# A minibinder against a Bacteroidota PIN domain protein

## The starting design

The target was a PIN domain-containing protein from Bacteroidota, and the binder was a 73-residue minibinder. All structures and all effects on binding were computed, not measured.

Target sequence: MLYQVIIVVDTNIIFSGVLNPNGRISDLLLNSFQSFDFYAPTFILEELKKHRGKLLQISKLEEHELDFIQGVIIKKVKLIDIENISSKIWEKSLNLVHDVDEFDAPFIALSLQLKSPLWTGDKKLIRGLNKKGFNLVLDTKTISKMR

Starting binder sequence: NPGETPAETEARVARRVRSLIREQRRLGKPFDVHFVWLVKMTIRTMFEEAGLPNALRLFEASWARVAAYLKAN

In silico complex, binder last:
Amino acid sequence: MLYQVIIVVDTNIIFSGVLNPNGRISDLLLNSFQSFDFYAPTFILEELKKHRGKLLQISKLEEHELDFIQGVIIKKVKLIDIENISSKIWEKSLNLVHDVDEFDAPFIALSLQLKSPLWTGDKKLIRGLNKKGFNLVLDTKTISKMR
Amino acid sequence: NPGETPAETEARVARRVRSLIREQRRLGKPFDVHFVWLVKMTIRTMFEEAGLPNALRLFEASWARVAAYLKAN
């Protein structure tokens, strides 16, 4: 019986996977079916669209190459509308991140709802939440060891 | 939006906020905590990207007014 750990991914993990298709983050996103079940808020789709020009510039990819890589990565991620997260859980998320970065609220809310870790490369976020006793935030080294 | 005056940025923010509110109402959705967050982050991001020297103050003033509107409606 296959047992997968649910992992919530943040926007910058998705960006890193897209920007470095042969890198460690892309490998973890694409080839971890046996270990992980990836989730993210649908909000990340708007972030990908908003930052398309920047993603093309940094990656130096052709448009069709970027679209292909994004499509492959997003197919591995289950997208959850944040409206399906209760107001109570959402408010807990806001209380955790308001003095760290309110922008991260949907990712923390989804992590709380799924009782599952957030994968992030943001060490300031990890340290800020750990100080508050919230430890369901894991860096790429930890995620890689868990696979 | 480099080169925008503060007034131009504020007008662009107001148009975007009105668009978000119109879409929420068109969908029959309440101004719940998720929508309030979305509007707040949209305003913050737009002032930050404008590169204005007083972006934080402009954001706070804009948000205070919009938050009051969302609460009242």

The binder met the target mainly through helix 2. Its Val33, His34, Trp37 and Met41 lay against a largely hydrophobic surface that included the target's Phe43, Ile82, Trp90 and Phe103. Around them, binder residues Lys29, Lys40, Arg44 and Glu49 formed salt bridges with the target's Glu83, Glu102, Asp101 and Lys50, respectively. Each variant carried one substitution and was compared with the incumbent, the best design up to that point.

## Positions on helices 1 and 2

H34A removed the imidazole of binder His34, which rested against the target's Ile82, Glu83 and Trp90. Incorporating it was predicted to reduce affinity sharply, and the starting design was kept. The variant could not be placed reliably on the target, which suggested that, in this sequence context, the histidine helped to seat the helix.

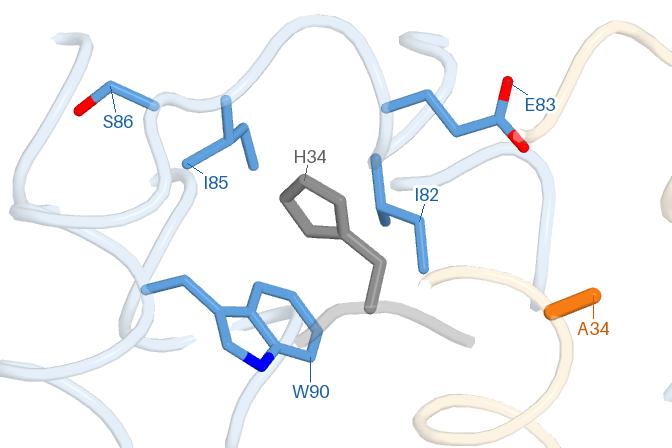
H34A is overlaid on the earlier design's pose near target Ile82, Glu83, Ile85, Ser86 and Trp90, with the old side chain gray, the new one orange and target residues blue. Throughout, dashed lines are the polar contacts of just the one model drawn; the description keeps to bonds found in a majority of the models.

K40E reversed the charge of binder Lys40, which lay along the target's Glu102 and formed a salt bridge with it. In this variant, the modelled interaction was weakened, so the lysine stayed. No dependable binding mode emerged. A glutamate here would probably both forfeit the ion pair and repel Glu102.

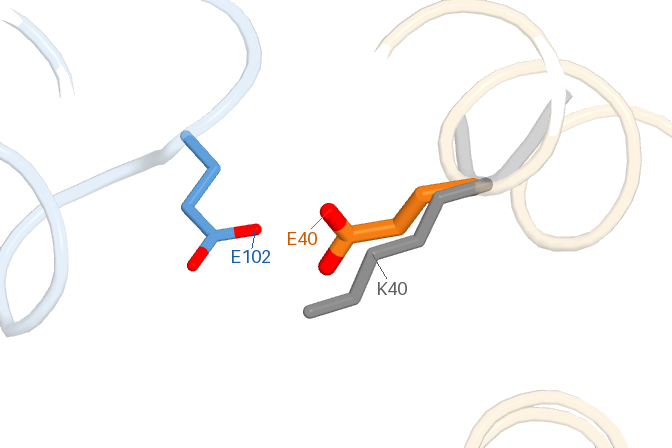
K40E is shown with target Glu102.

Q24I put a branched hydrophobic residue in place of Gln24, on the binder's helix 1, which had no lasting contact with the target. Grafting it onto the incumbent loosened the predicted grip, and it was dropped. The variant's placement was uncertain, and the contacts offered no explanation for the loss.

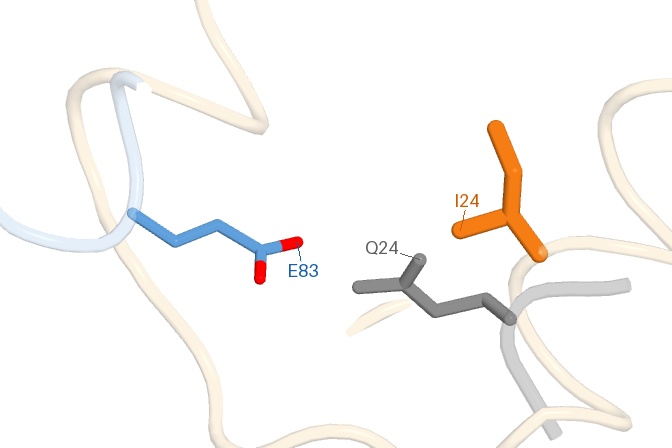
Q24I is overlaid on the earlier design's pose, with target Glu83 drawn.

L38H introduced a polar ring at Leu38, a helix 2 residue that did not consistently touch the target. Incorporating it was predicted to boost affinity, and the variant became the incumbent. His38 leaned against the target's Glu46 and hydrogen-bonded to it, while binder Thr45 gained a hydrogen bond to target Lys50. The imidazole apparently gave the carboxylate a partner that leucine could not provide, adding an anchor on this side of the helix.

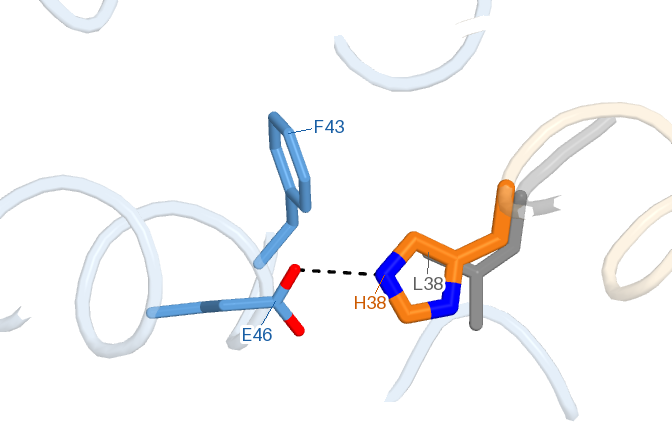
L38H is shown with target Phe43 and Glu46.

## Along the binding face of helix 2

R44E swapped an acid for binder Arg44, the salt-bridge partner of Asp101 in a target loop. In this variant, the computed interaction was greatly weakened, and the arginine was retained. The model gave no trustworthy arrangement of the complex. The likely cause was the loss of the bridge, perhaps compounded by placing negative charge near the target's Asp101 and Glu102.

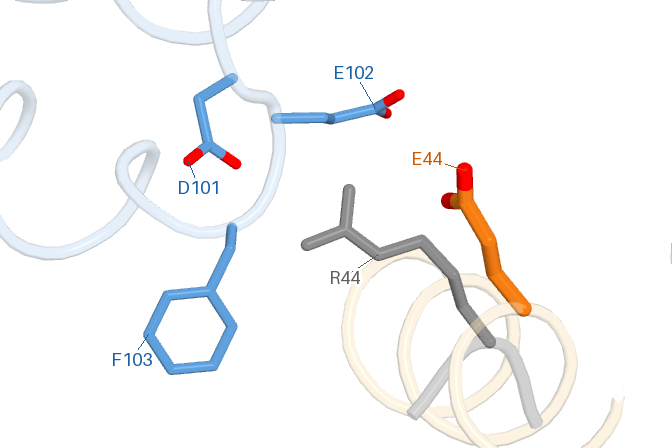
R44E is shown with target Asp101, Glu102 and Phe103.

W37F shrank binder Trp37, which nestled among the target's Phe43, Trp90, Phe103, Ala105 and Pro106 and hydrogen-bonded to the backbone of Glu102. Grafting it onto the incumbent greatly loosened the predicted grip, so it was set aside. The variant found no well-defined position on the target. Phenylalanine is aromatic too, but it is smaller and lacks the indole NH, and either shortfall could have mattered.

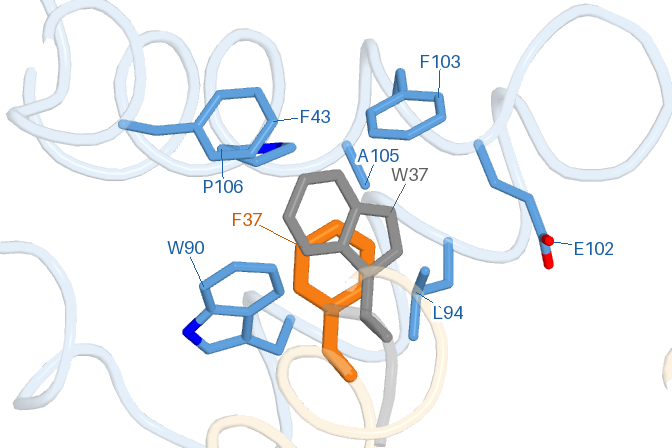
W37F is shown among target Phe43, Trp90, Leu94, Glu102, Phe103, Ala105 and Pro106.

H34A was next made in the L38H background, where binder His34 touched the target's Ile82, Glu83 and Trp90 and hydrogen-bonded to the backbones of Ile82 and Ile85. Incorporating it was predicted to boost affinity, making H34A+L38H the incumbent. Ala34 still met Ile82 and Trp90, and binder Trp37 now reached Ile82, although the Thr45 hydrogen bond to target Lys50 disappeared. Only position 38 distinguished this from the earlier H34A variant. With His38 anchoring the helix, a smaller residue at 34 may have let it settle closer, whereas without that anchor the removal mainly took away support.

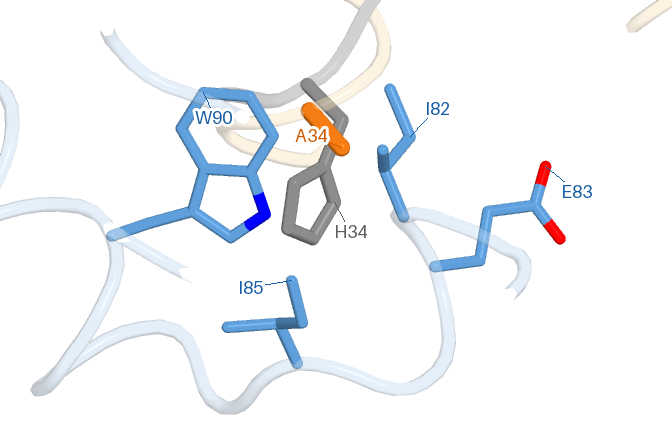
H34A in the L38H background is shown with target Ile82, Glu83, Ile85 and Trp90.

M41L exchanged one hydrophobic residue for another at binder Met41, which lay over the target's Glu102 and Phe103. In this variant, the predicted interaction was much weaker, and the methionine stayed. How the variant sat could not be established. Methionine's long, flexible chain may follow this surface in a way that the shorter, branched leucine cannot.

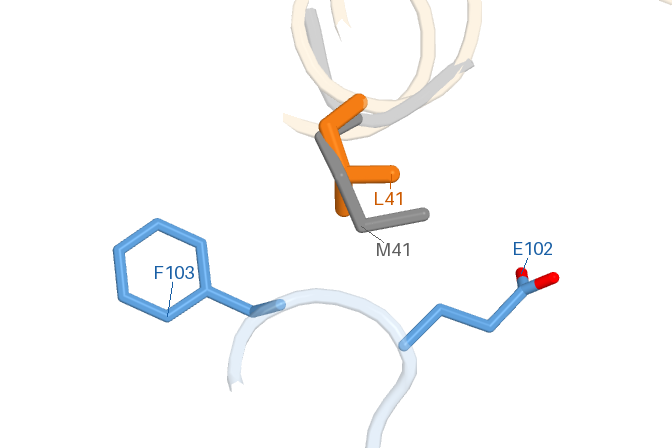
M41L is shown with target Glu102 and Phe103.

K40V replaced binder Lys40, still lying against and ion-paired with target Glu102, with a short neutral residue. Grafting it onto the incumbent loosened the modelled grip considerably, and it was not kept. Val40 made no persistent contact. Elsewhere, binder Glu49 lost its bridge to target Lys50 and binder Trp63 met target Leu94, hinting at a shifted pose. Together with K40E, this suggested that Glu102 called for a long, positive partner, and that merely avoiding repulsion was not enough.

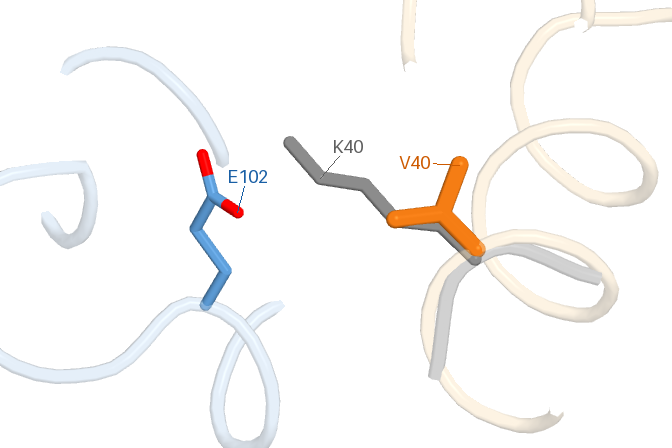
K40V is shown with target Glu102.

## Facing Glu46 and Glu83

H38R placed a longer, fully charged side chain at binder His38, which in this incumbent touched the target's Phe43 and Glu46 and hydrogen-bonded to Glu46. Incorporating it was predicted to reduce affinity, so the histidine remained. Arg38 did form a salt bridge with Glu46, but the ring's close contacts were gone, and binder Ala34 no longer touched target Ile82. A compact fit seemed to matter more here than a complementary charge.

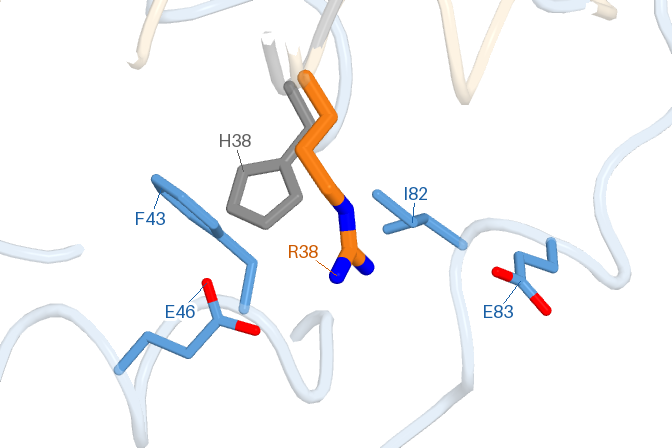
H38R is shown with target Phe43, Glu46, Ile82 and Glu83.

K29M removed the charge from Lys29, in the binder loop before helix 2, which rested on the target's Glu83 and formed a salt bridge with it. In this variant, the computed interaction was severely weakened, and the lysine was retained. Met29 did not engage the target in any steady way. Since methionine has nearly the reach of lysine, the charged amine was probably what held the loop to Glu83.

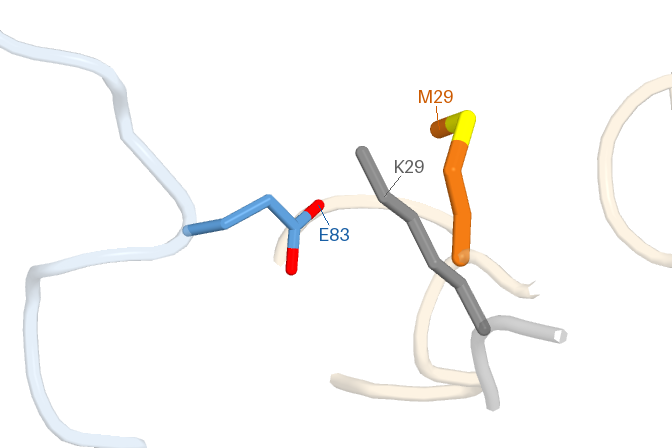
K29M is shown with target Glu83.

## The surface around Trp90

V33I added a methylene group to binder Val33, at the start of the helix 2 binding face, whose only target contact in the incumbent was Trp90. Grafting it on improved the predicted grip, and V33I+H34A+L38H became the incumbent. Ile33 kept Trp90 and extended to the target's Ser87 and Glu91. It plausibly covered more of that helix while preserving valine's branched shape.

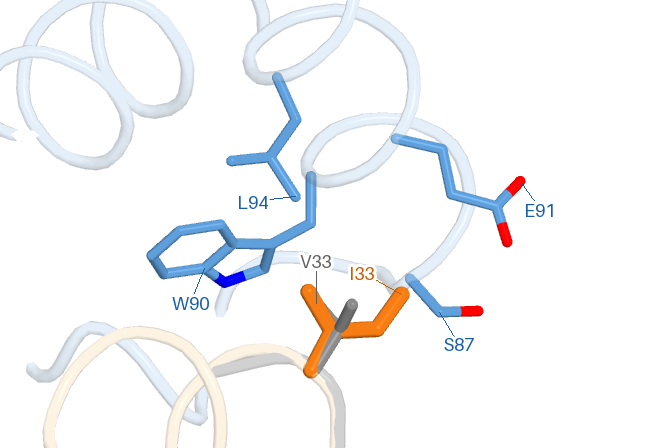
V33I is shown with target Ser87, Trp90, Glu91 and Leu94.

A34L enlarged binder Ala34, which sat against the target's Ile82 and Trp90. Incorporating it was predicted to reduce affinity steeply, so the alanine stayed. Leu34 kept those neighbours and added Glu83, but binder Trp37 parted from Ile82 and Trp90, and His38 lost its hydrogen bond to target Glu46. The bulkier side chain probably propped the helix away from the surface, consistent with the predicted benefit of trimming this position once His38 was present.

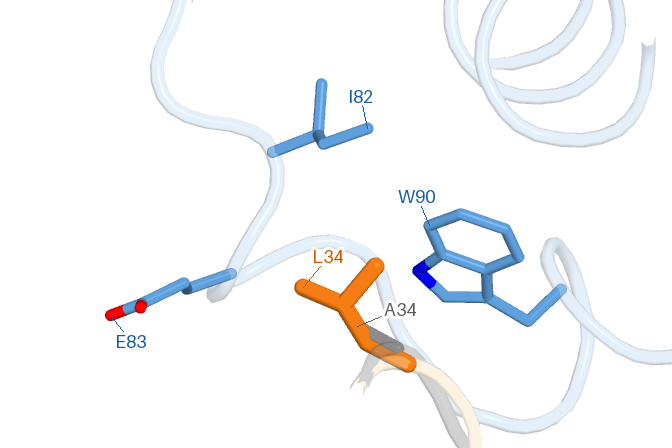
A34L is shown with target Ile82, Glu83 and Trp90.

I33M substituted an unbranched chain for binder Ile33, which covered the target's Ser87, Trp90 and Glu91. In this variant, the modelled interaction was greatly weakened, and the isoleucine was kept. Met33 touched the same residues, so the contacts did not account for the drop. One possibility is that the more rigid valine and isoleucine fit Trp90 at a lower cost in flexibility.

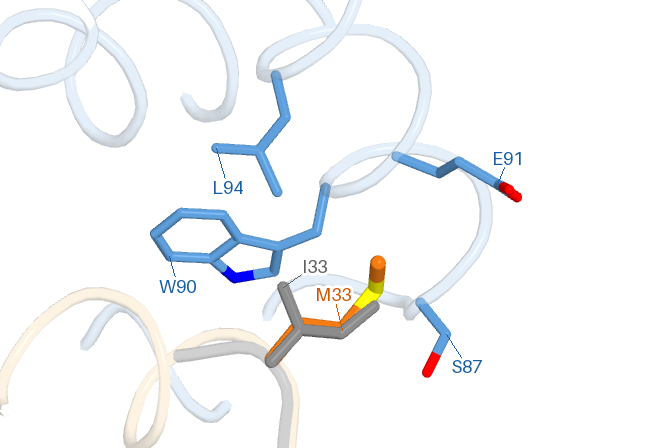
I33M is shown with target Ser87, Trp90, Glu91 and Leu94.

## The polar rim

E49Q neutralised binder Glu49, which formed a salt bridge with the target's Lys50 at the far end of helix 2. Grafting it onto the incumbent left the predicted grip essentially unchanged, and it was not adopted. Gln49 lost the bridge and only grazed target His51. This peripheral ion pair apparently contributed little, as is common for charges exposed to water.

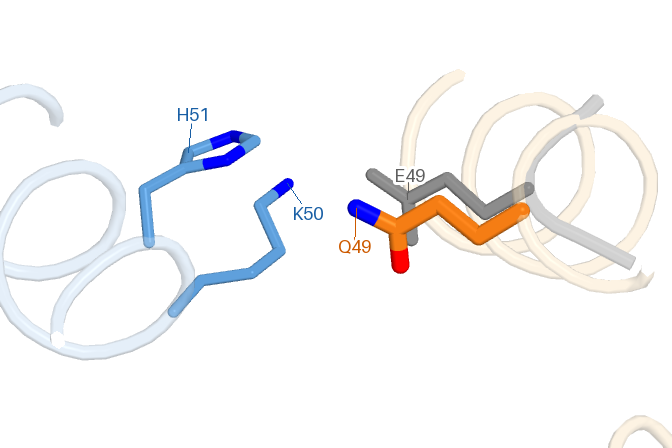
E49Q is shown with target Lys50 and His51.

R44A truncated binder Arg44, still paired with the target's Asp101. Incorporating it was predicted to reduce affinity heavily, so the arginine stayed. Ala44 had no regular target contact, His38 no longer lay closely against target Glu46, and the bridge from binder Glu49 to target Lys50 was lost. Alanine introduces no repulsion, so this result and R44E together implied that the arginine itself helped to hold the helix in position.

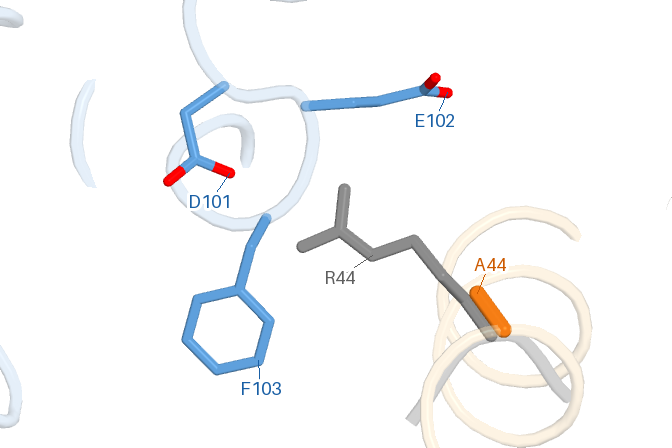
R44A is shown with target Asp101, Glu102 and Phe103.

H38Y brought a larger aromatic ring to binder His38, which touched and hydrogen-bonded to the target's Glu46. In this variant, the predicted interaction was weakened, and the histidine was retained. Tyr38 made the same kinds of contact with Glu46, leaving no clear explanation. As with arginine, the longer side chain may have suited the available space less well.

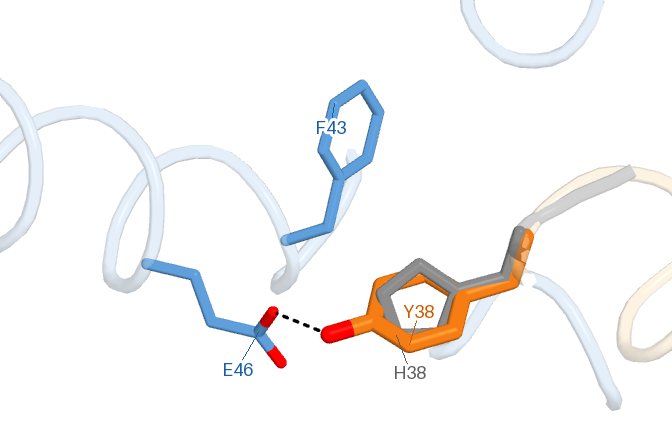
H38Y is shown with target Phe43 and Glu46.

## The resulting complex

The best design overall was V33I+H34A+L38H. It was predicted to bind far better than the starting design, and its interface was modelled with confidence.

Final binder sequence: NPGETPAETEARVARRVRSLIREQRRLGKPFDIAFVWHVKMTIRTMFEEAGLPNALRLFEASWARVAAYLKAN

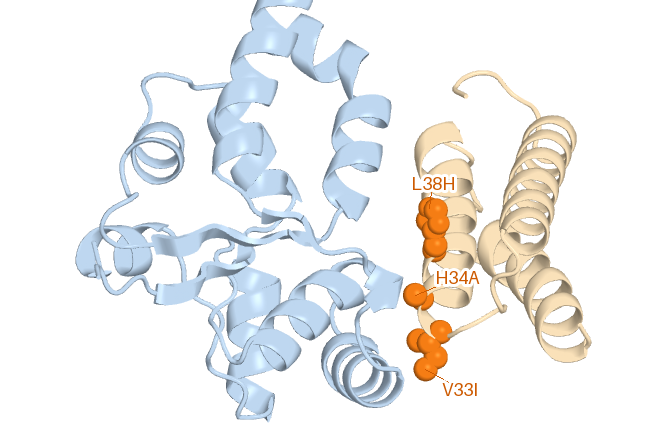
The whole final complex is shown with the target pale blue, the binder pale orange and the side chains that differ from the start as orange spheres.

## What the target wants from a binder

The predictions favored a helix centred on Trp37, whose indole met the target's Phe43, Ile82, Trp90, Phe103 and Pro106 and hydrogen-bonded to the Glu102 backbone. Beside it, they favored flexible methionine at binder position 41 and branched isoleucine at 33. Seemingly conservative replacements, namely phenylalanine at 37, leucine at 41 and methionine at 33, all carried large predicted penalties.

Binder positions 34 and 38 were best treated as a pair. A compact hydrogen-bonding histidine at 38 suited the target's Glu46 better than leucine, arginine or tyrosine did. Alanine at 34 was favored only with that histidine in place, and bulky leucine at 34 was strongly disfavored.

Around this core, the predictions favored long, positive side chains facing the target's acids: Lys29 for Glu83, Lys40 for Glu102 and Arg44 for Asp101. Neutral replacements at any of these positions, and acidic ones at 40 or 44, were changes to avoid. Isoleucine at 24 was also disfavored, for unclear reasons, whereas the charge on Glu49 appeared dispensable.